# Side-chain changes in an antibody against a DUF2188 protein

The target is a DUF2188 domain-containing protein from Phenylobacterium sp.: MKAVEFRVLPVDGGWMVEGPDGLAPLVLRSGGRAEAKAEALAKAMTATGVDVRVAIFDQARQPVGTKWFWAQERTSRELAAA

The starting binder is an antibody Fv: VH: QVQLQQSGPGLVKPSGTLSLTCAVSGASINSMYLYSWVRQSPGRGLEWIGGIFLNEGPIYSPSLKSRVTMSVDQPKNQFSLHLTSVTAADTAVYYCARFGPKSAYWGQGTLVTVSS VL: DIQLTQSPSSLSVSVGDRVTITCRASQAVGKALAWYQQKPGKAPKLLLYAASKLQSGVPSRFSGSGSGTDFTLTISSLQPEDFATYYCQHTNRYFFFGGGTKVEIK

Predicted structure:
Amino acid sequence: MKAVEFRVLPVDGGWMVEGPDGLAPLVLRSGGRAEAKAEALAKAMTATGVDVRVAIFDQARQPVGTKWFWAQERTSRELAAA
Amino acid sequence: QVQLQQSGPGLVKPSGTLSLTCAVSGASINSMYLYSWVRQSPGRGLEWIGGIFLNEGPIYSPSLKSRVTMSVDQPKNQFSLHLTSVTAADTAVYYCARFGPKSAYWGQGTLVTVSS
Amino acid sequence: DIQLTQSPSSLSVSVGDRVTITCRASQAVGKALAWYQQKPGKAPKLLLYAASKLQSGVPSRFSGSGSGTDFTLTISSLQPEDFATYYCQHTNRYFFFGGGTKVEIK
Repeated sequence: MKAVEFRVLPVDGGWMVEGPDGLAPLVLRSGGRAEAKAEALAKAMTATGVDVRVAIFDQARQPVGTKWFWAQERTSRELAAA
Repeated sequence: QVQLQQSGPGLVKPSGTLSLTCAVSGASINSMYLYSWVRQSPGRGLEWIGGIFLNEGPIYSPSLKSRVTMSVDQPKNQFSLHLTSVTAADTAVYYCARFGPKSAYWGQGTLVTVSS
Repeated sequence: DIQLTQSPSSLSVSVGDRVTITCRASQAVGKALAWYQQKPGKAPKLLLYAASKLQSGVPSRFSGSGSGTDFTLTISSLQPEDFATYYCQHTNRYFFFGGGTKVEIK
């Protein structure tokens, strides 16, 4: 299974959120907003049943952090509601 | 079936360089996982040294950053640790590990003694 | 840097006791926390990931809870094989371990 990853990278004029193939990259003015957006997208993608990694880079493009988001499984509450 | 096999010398002289290699079998090195080194001094807790996500630069513990180098050899499916300017305080059992979102695999451990 | 503080540092208990170990992060880590068991001379073994998810092959007497900064590992009824040292680890930027909790026979 391919790794599912979002990367938050500096670009000219801002910060890019780069996702897996098939998702258009996004550019935001601040790194903090780009990181928050990448995390929101990662959380949304876990609803499809995959684990996701968000990788954060600094202005020198050196890695400074990572976060894993775990695949959402249908909970007992969700199953009972259906 | 992922296995991590460590190799490298267990005795290093003060001011020398500690060098260890971890061979991965049962899976290819993958960008989802952190390929990492952890040490444990005798009778003490676990200390994370650093790690690498494939195709990214390494991430080092701030306390060791100035003396540590890590690398991945993708063709050999191996990753390595180099710690320079060692002192007796660096005497420990060294583990390689692969940390994932749902898993952790560890090497067998190597006791490295720093002694004259 | 996110530091982890485990308590207690050691615990004297009897077989059958309910054991509770806590881990506090200096900053929020969400669910990015793992628990390990280590016996002397052995590499650590992953017990729980994502704060509360039980690893395959780990007995159901082990459970975990928490989110953010405060996390708990619970052993509902201690068995003889559970005497060991337990570590928490966050999996955010740095993968730091807590100081450990030694669970030993009373």

Antibody residues are marked HC for the heavy chain or LC for the light chain, and are numbered sequentially along each chain shown. Residues without either mark belong to the target. All structures, and the binding effects judged from them, are computed rather than measured.

The site consists mainly of target strands and their adjoining loops. In the starting model, the heavy chain meets a charged patch comprising E5, R7, D51 and R53. Both chains touch the stretch from P63 to W70, which includes a second tryptophan, W68. Each trial is made on the best design so far and compared with it.

## Trial 1: HC F53V, LC R93E and LC F95Y

Together, HC F53V, LC R93E and LC F95Y are expected to reduce affinity greatly. Originally, HC F53 lies against target R53, T66 and W68, LC R93 hydrogen-bonds to the V64 backbone, and LC F95 touches T66 and W68. The changes remove a ring, reverse a charge and add a hydroxyl. The variant cannot be placed reliably on the target, and no single change can be blamed. The starting design stays.

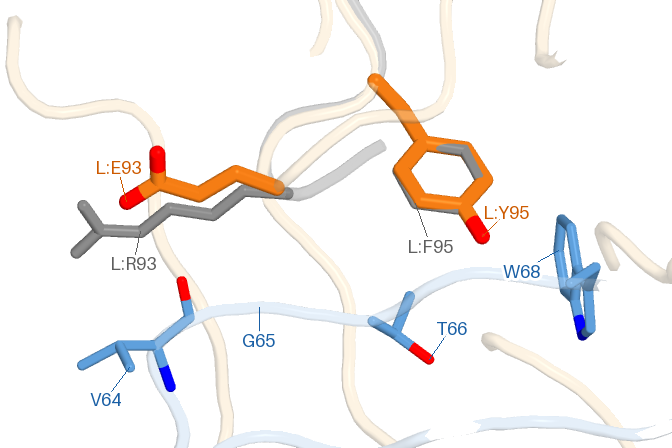
LC R93E and LC F95Y are overlaid on the starting pose near target V64, G65, T66 and W68, with old side chains gray, new ones orange and target residues blue. In every panel, a dashed line is a polar contact in that particular model; only those that persist from model to model count as bonds in the text.

## Trial 2: HC E56R, HC G57V and HC K102W

Combining HC E56R, HC G57V and HC K102W is also expected to reduce affinity sharply. Beforehand, HC E56 forms salt bridges with target R7 and R53, HC K102 forms one with D51, and HC G57 grazes P63. Losing complementary charges is a plausible cause, but the changes come together and the resulting pose is uncertain. None is kept.

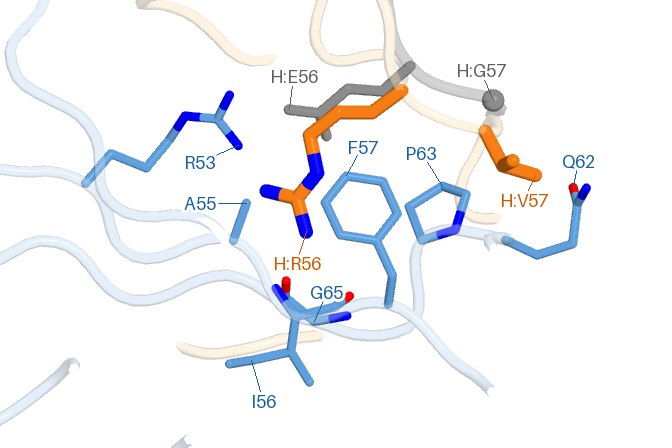
HC E56R and HC G57V are overlaid on the starting pose near target R53, F57 and P63.

## Trial 3: HC P58D

HC P58D is expected to reduce affinity and is set aside. This CDR-H2 proline only brushes target P63, and the aspartate variant has no dependable pose, so the contacts do not explain the loss.

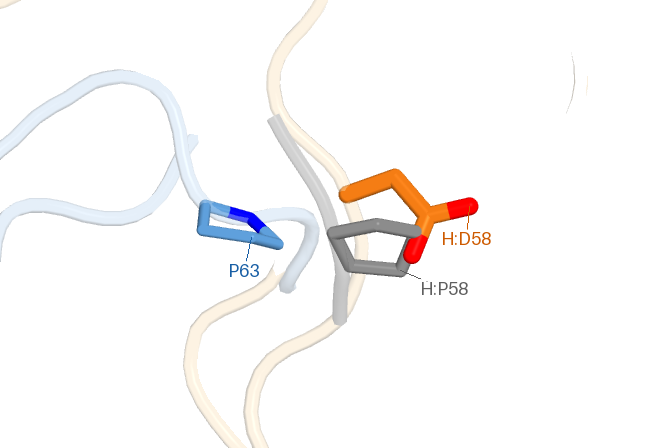
HC P58D is shown beside target P63.

## Trial 4: HC F53N

A large reduction in affinity is expected from HC F53N. In CDR-H2, the phenylalanine offers a broad nonpolar face to target R53, T66 and W68, which a small, polar asparagine probably cannot replace. The new contacts are uncertain, but this single change suggests that the ring matters, and that its removal may have contributed in trial 1. The phenylalanine stays.

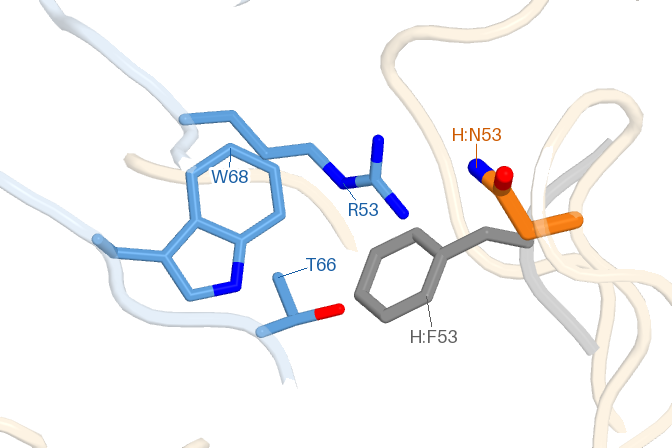
HC F53N appears with target R53, T66 and W68.

## Trial 5: LC K53R

LC K53R is expected to enhance affinity. The CDR-L2 lysine has no consistent partner, whereas arginine hydrogen-bonds to the backbone of target A71. Its longer reach and branched set of donors suit a backbone carbonyl. That gain apparently outweighs two shifts elsewhere: HC M32 loses a backbone hydrogen bond to W68, and LC R93 approaches the similarly charged K67. This variant becomes the best design so far.

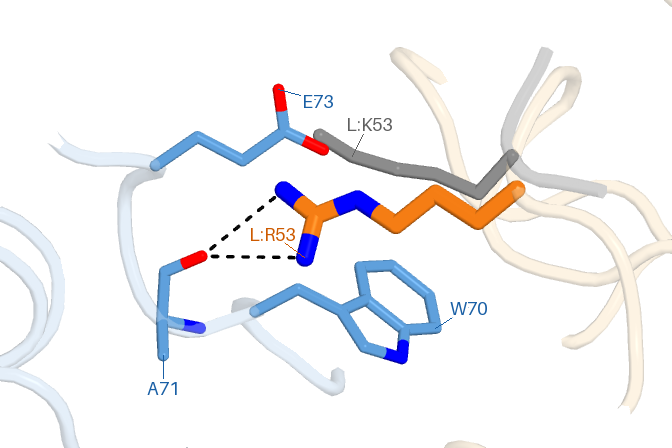
LC K53R is shown near target W70, A71 and E73.

## Trial 6: LC T91F

With LC T91F, expected affinity is about the same. Both threonine and phenylalanine rest against target W68 from CDR-L3, so the larger side chain finds no new partner. HC M32 gains contact with D51, and LC R93 is no longer close to K67, without a clear net benefit. Threonine is retained.

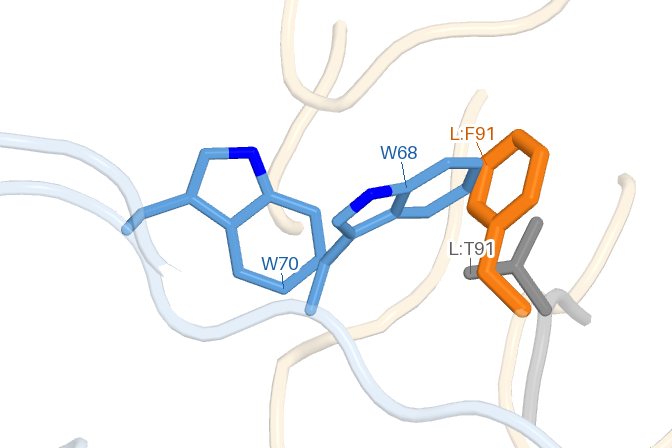
LC T91F is drawn with target W68 and W70.

## Trial 7: LC Y49L

The framework change LC Y49L is expected to reduce affinity. Tyrosine lies against target W70, while leucine makes no persistent contact, probably because it lacks the ring's reach and flat face. New contacts from LC R53 to W70 and from HC K102 to D51 do not appear to compensate. The tyrosine stays, showing that a position outside the CDRs can matter to the interface.

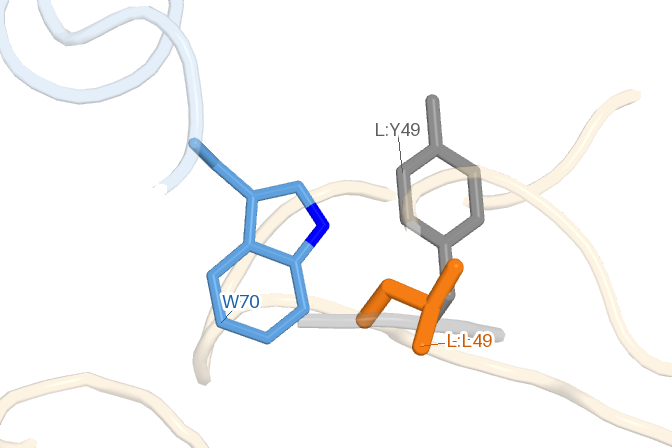
LC Y49L appears beside target W70.

## Trial 8: HC P101M

HC P101M is expected to enhance affinity greatly. In the best design so far, this CDR-H3 proline touches target W68 and W70 and makes a backbone hydrogen bond to W70. Methionine preserves these interactions and also reaches D51 and F69. A longer, flexible, nonpolar side chain probably fills this surface more fully.

Elsewhere, HC K102 gains contact with W70, LC R53 meets E73, and HC M32 shifts from A3 to K2. The change is carried forward with LC K53R.

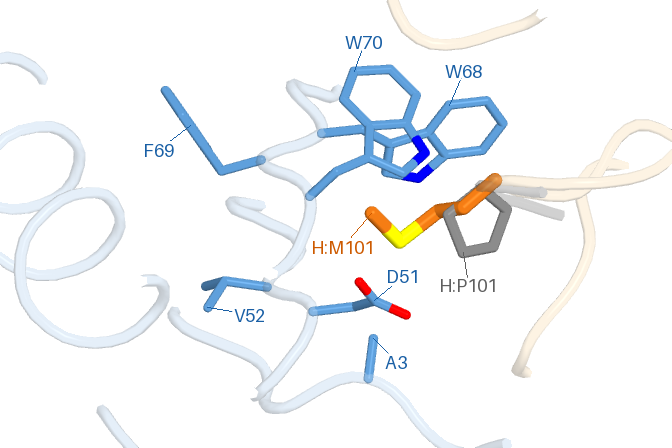
HC P101M is shown among target A3, D51, V52, W68, F69 and W70.

## Trial 9: HC I59S

Reduced affinity is expected for HC I59S. The CDR-H2 isoleucine sits against target P63 and G65, whereas serine only skims P63 through G65. Proline and glycine present a surface that a branched hydrocarbon can cover, and serine is probably too short and polar to do so. Although LC R93 gains contact with G65, the change is not kept.

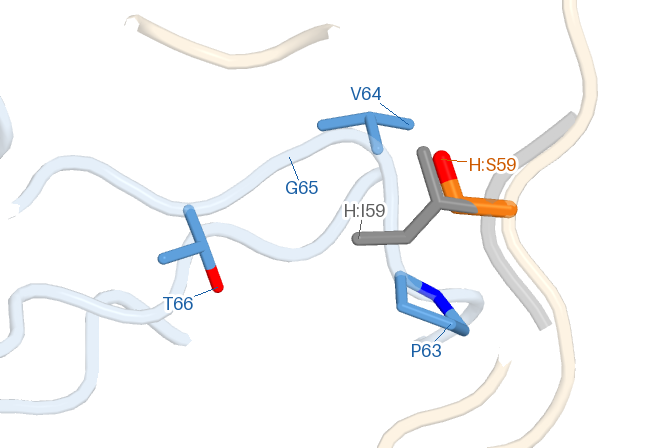
HC I59S is drawn alongside target P63, V64, G65 and T66.

## Trial 10: LC A50I

LC A50I is expected to reduce affinity severely. Either side chain at this CDR-L2 position touches target W70, but with isoleucine present, LC Y49 loses its contact with W70 and LC R53 loses its hydrogen bond to A71. The added bulk seems to hold these neighbours away from the target, disrupting interactions that trials 5 and 7 suggest are useful. Alanine remains.

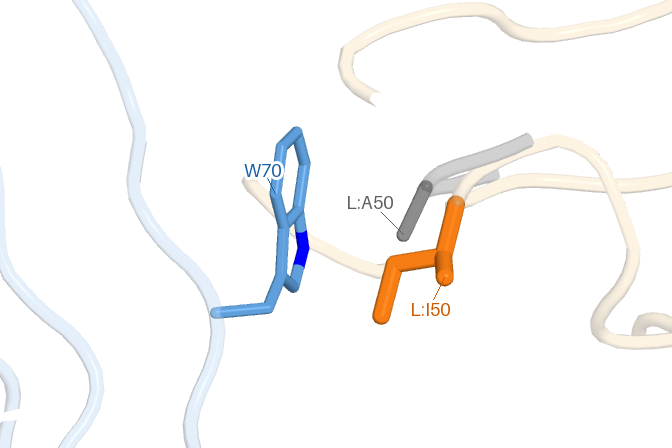
LC A50I is shown next to target W70.

## Trial 11: HC E56F, HC M101F and HC K102R

The combination of HC E56F, HC M101F and HC K102R is expected to reduce affinity. HC F56 spreads over target A55, F57, P63 and T66 but gives up the glutamate's salt bridge to target R53. HC F101 adds A3, V52 and R53 to its target partners while losing F69. HC R102 keeps the lysine's interactions with D51 and W70.

Even with new backbone hydrogen bonds elsewhere, broader contact does not improve the prediction. The lost salt bridge may be responsible, though this trial cannot isolate it. The set is dropped.

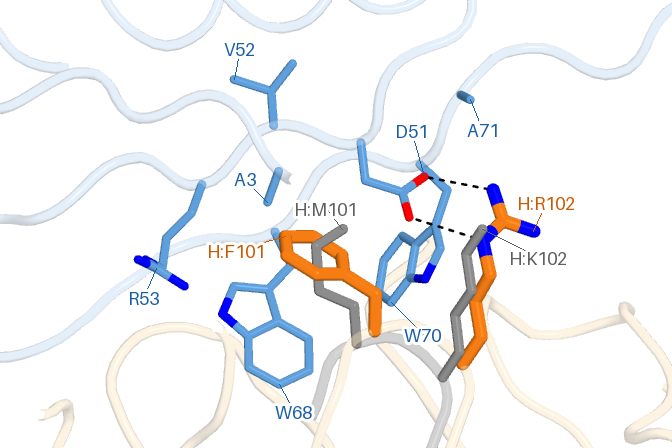
HC M101F and HC K102R appear with target A3, D51, V52, R53, W68 and W70.

## Trial 12: HC E56N

On its own, HC E56N is expected to reduce affinity. Glutamate pairs with target R53 but also lies near the negatively charged E5. Asparagine hydrogen-bonds to E5 and still touches F57, while HC S31 and HC M32 gain backbone hydrogen bonds to target R53. The salt bridge is gone, however, and it appears to be worth more than these gains and the relief of repulsion. Glutamate is retained.

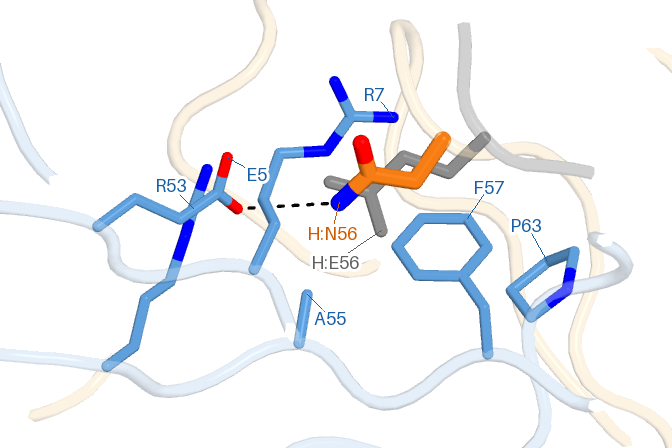
HC E56N is shown with target E5, R7, R53 and F57.

## Trial 13: HC I59L, HC F99W and HC K102R

Enhanced affinity is expected when HC I59L, HC F99W and HC K102R are made together. HC L59 keeps contact with target P63 and G65 and adds V64. HC W99, like the phenylalanine before it, only grazes W68, and HC R102 preserves the D51 salt bridge and W70 contact. Nearby, HC M101 now reaches V52.

A closer nonpolar fit is a reasonable explanation, but credit cannot be assigned to one change. All three enter the best design so far.

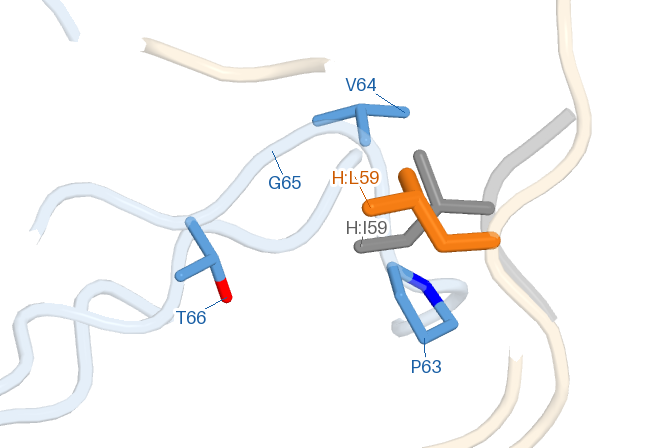
HC I59L is drawn beside target P63, V64, G65 and T66.

## Trial 14: HC M101L

HC M101L is expected to leave affinity essentially unchanged. Leucine still touches target D51, W68 and W70 and keeps the backbone hydrogen bond to W70. It loses V52 and F69, while LC Y94 gains contact with V64. The position thus seems to accept either sizeable aliphatic side chain, and reaching F69 is unlikely to be the whole explanation for trial 8. Methionine stays.

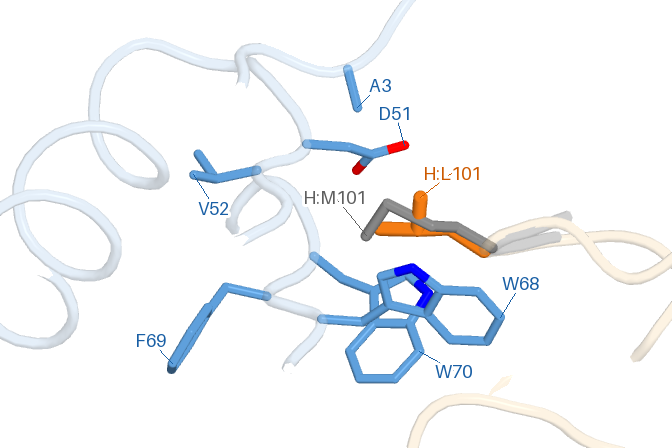
HC M101L appears among target D51, V52, W68, F69 and W70.

## Trial 15: HC P58G

Little difference in affinity is expected from HC P58G. Glycine, like proline, makes only glancing contact with target P63, although HC F53 loses its contact with W68. Since flexible glycine is tolerated here, the loss in trial 3 may reflect aspartate's charge or shape more than a need for proline's rigidity. The change is not adopted.

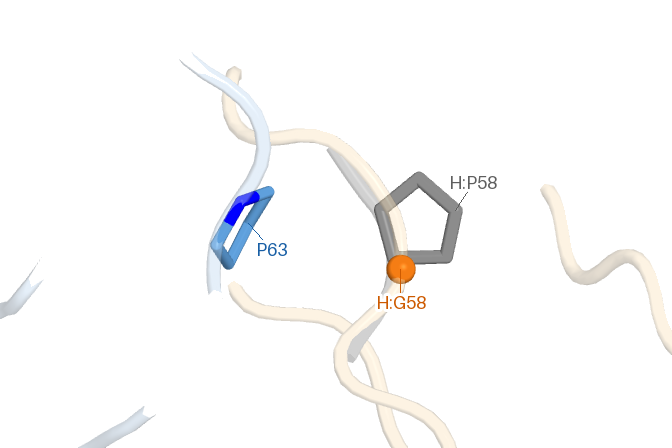
HC P58G is shown near target P63.

## Trial 16: LC T91S

LC T91S is expected to have no appreciable effect on affinity. Serine touches target W68 as threonine does, so the missing methyl group appears dispensable. Together with trial 6, this suggests a position tolerant of quite different sizes. Threonine is again kept.

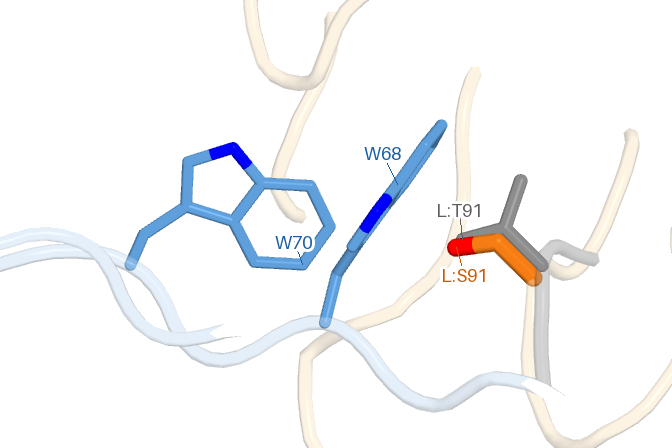
LC T91S is drawn with target W68 and W70.

## Trial 17: HC M32D

After HC M32D, affinity is expected to remain about the same. The CDR-H1 aspartate keeps methionine's contact with target K2 and adds a salt bridge to it, but also brings negative charge close to E5. Attraction and repulsion may roughly cancel. Methionine is retained.

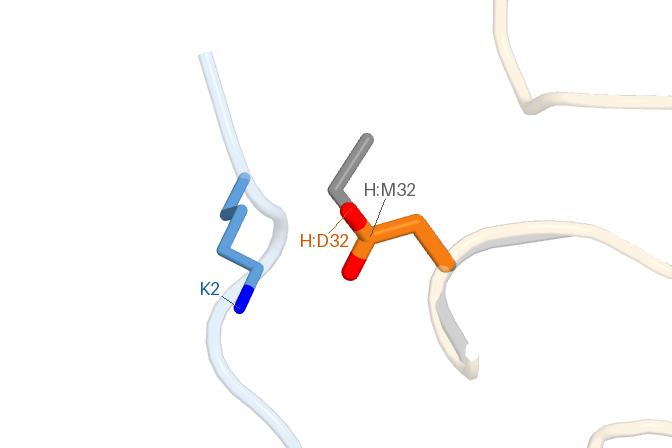
HC M32D is shown beside target K2.

## The resulting design

The best design overall has these sequences: VH: QVQLQQSGPGLVKPSGTLSLTCAVSGASINSMYLYSWVRQSPGRGLEWIGGIFLNEGPLYSPSLKSRVTMSVDQPKNQFSLHLTSVTAADTAVYYCARWGMRSAYWGQGTLVTVSS VL: DIQLTQSPSSLSVSVGDRVTITCRASQAVGKALAWYQQKPGKAPKLLLYAASRLQSGVPSRFSGSGSGTDFTLTISSLQPEDFATYYCQHTNRYFFFGGGTKVEIK

It carries HC I59L, HC F99W, HC P101M, HC K102R and LC K53R. Its interface is modelled with confidence, and the changes together are expected to enhance affinity greatly over the starting design.

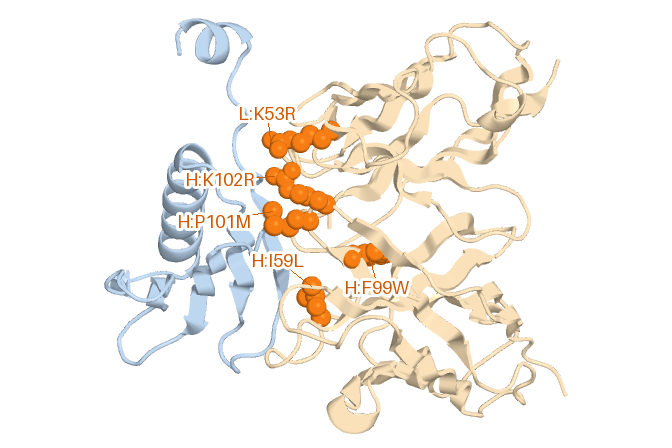
The whole final complex shows the target in pale blue and the binder in pale orange, with side chains that differ from the start as orange spheres.

## What this target wants from a binder

The predictions favor close nonpolar cover for target W68 and W70. Methionine or leucine suits HC 101, while W70 is flanked by an aromatic ring at LC 49 and a small side chain at LC 50. In CDR-H2, they favor phenylalanine at HC 53 against target R53 and T66, and a branched hydrophobic residue at HC 59 over P63 to G65.

Around these contacts, the preferred side chains complement the target's polar groups: glutamate at HC 56 for target R53, lysine or arginine at HC 102 for D51, and arginine at LC 53 for E73 and the A71 backbone. LC 91 and HC 32 tolerate the alternatives tried without benefiting from them.

The models argue against adding bulk at LC 50, removing the rings at HC 53 or LC 49, shrinking HC 59 to serine, placing aspartate at HC 58, or giving up the negative charge at HC 56. On this surface, a new contact needs to be weighed against the interactions it displaces.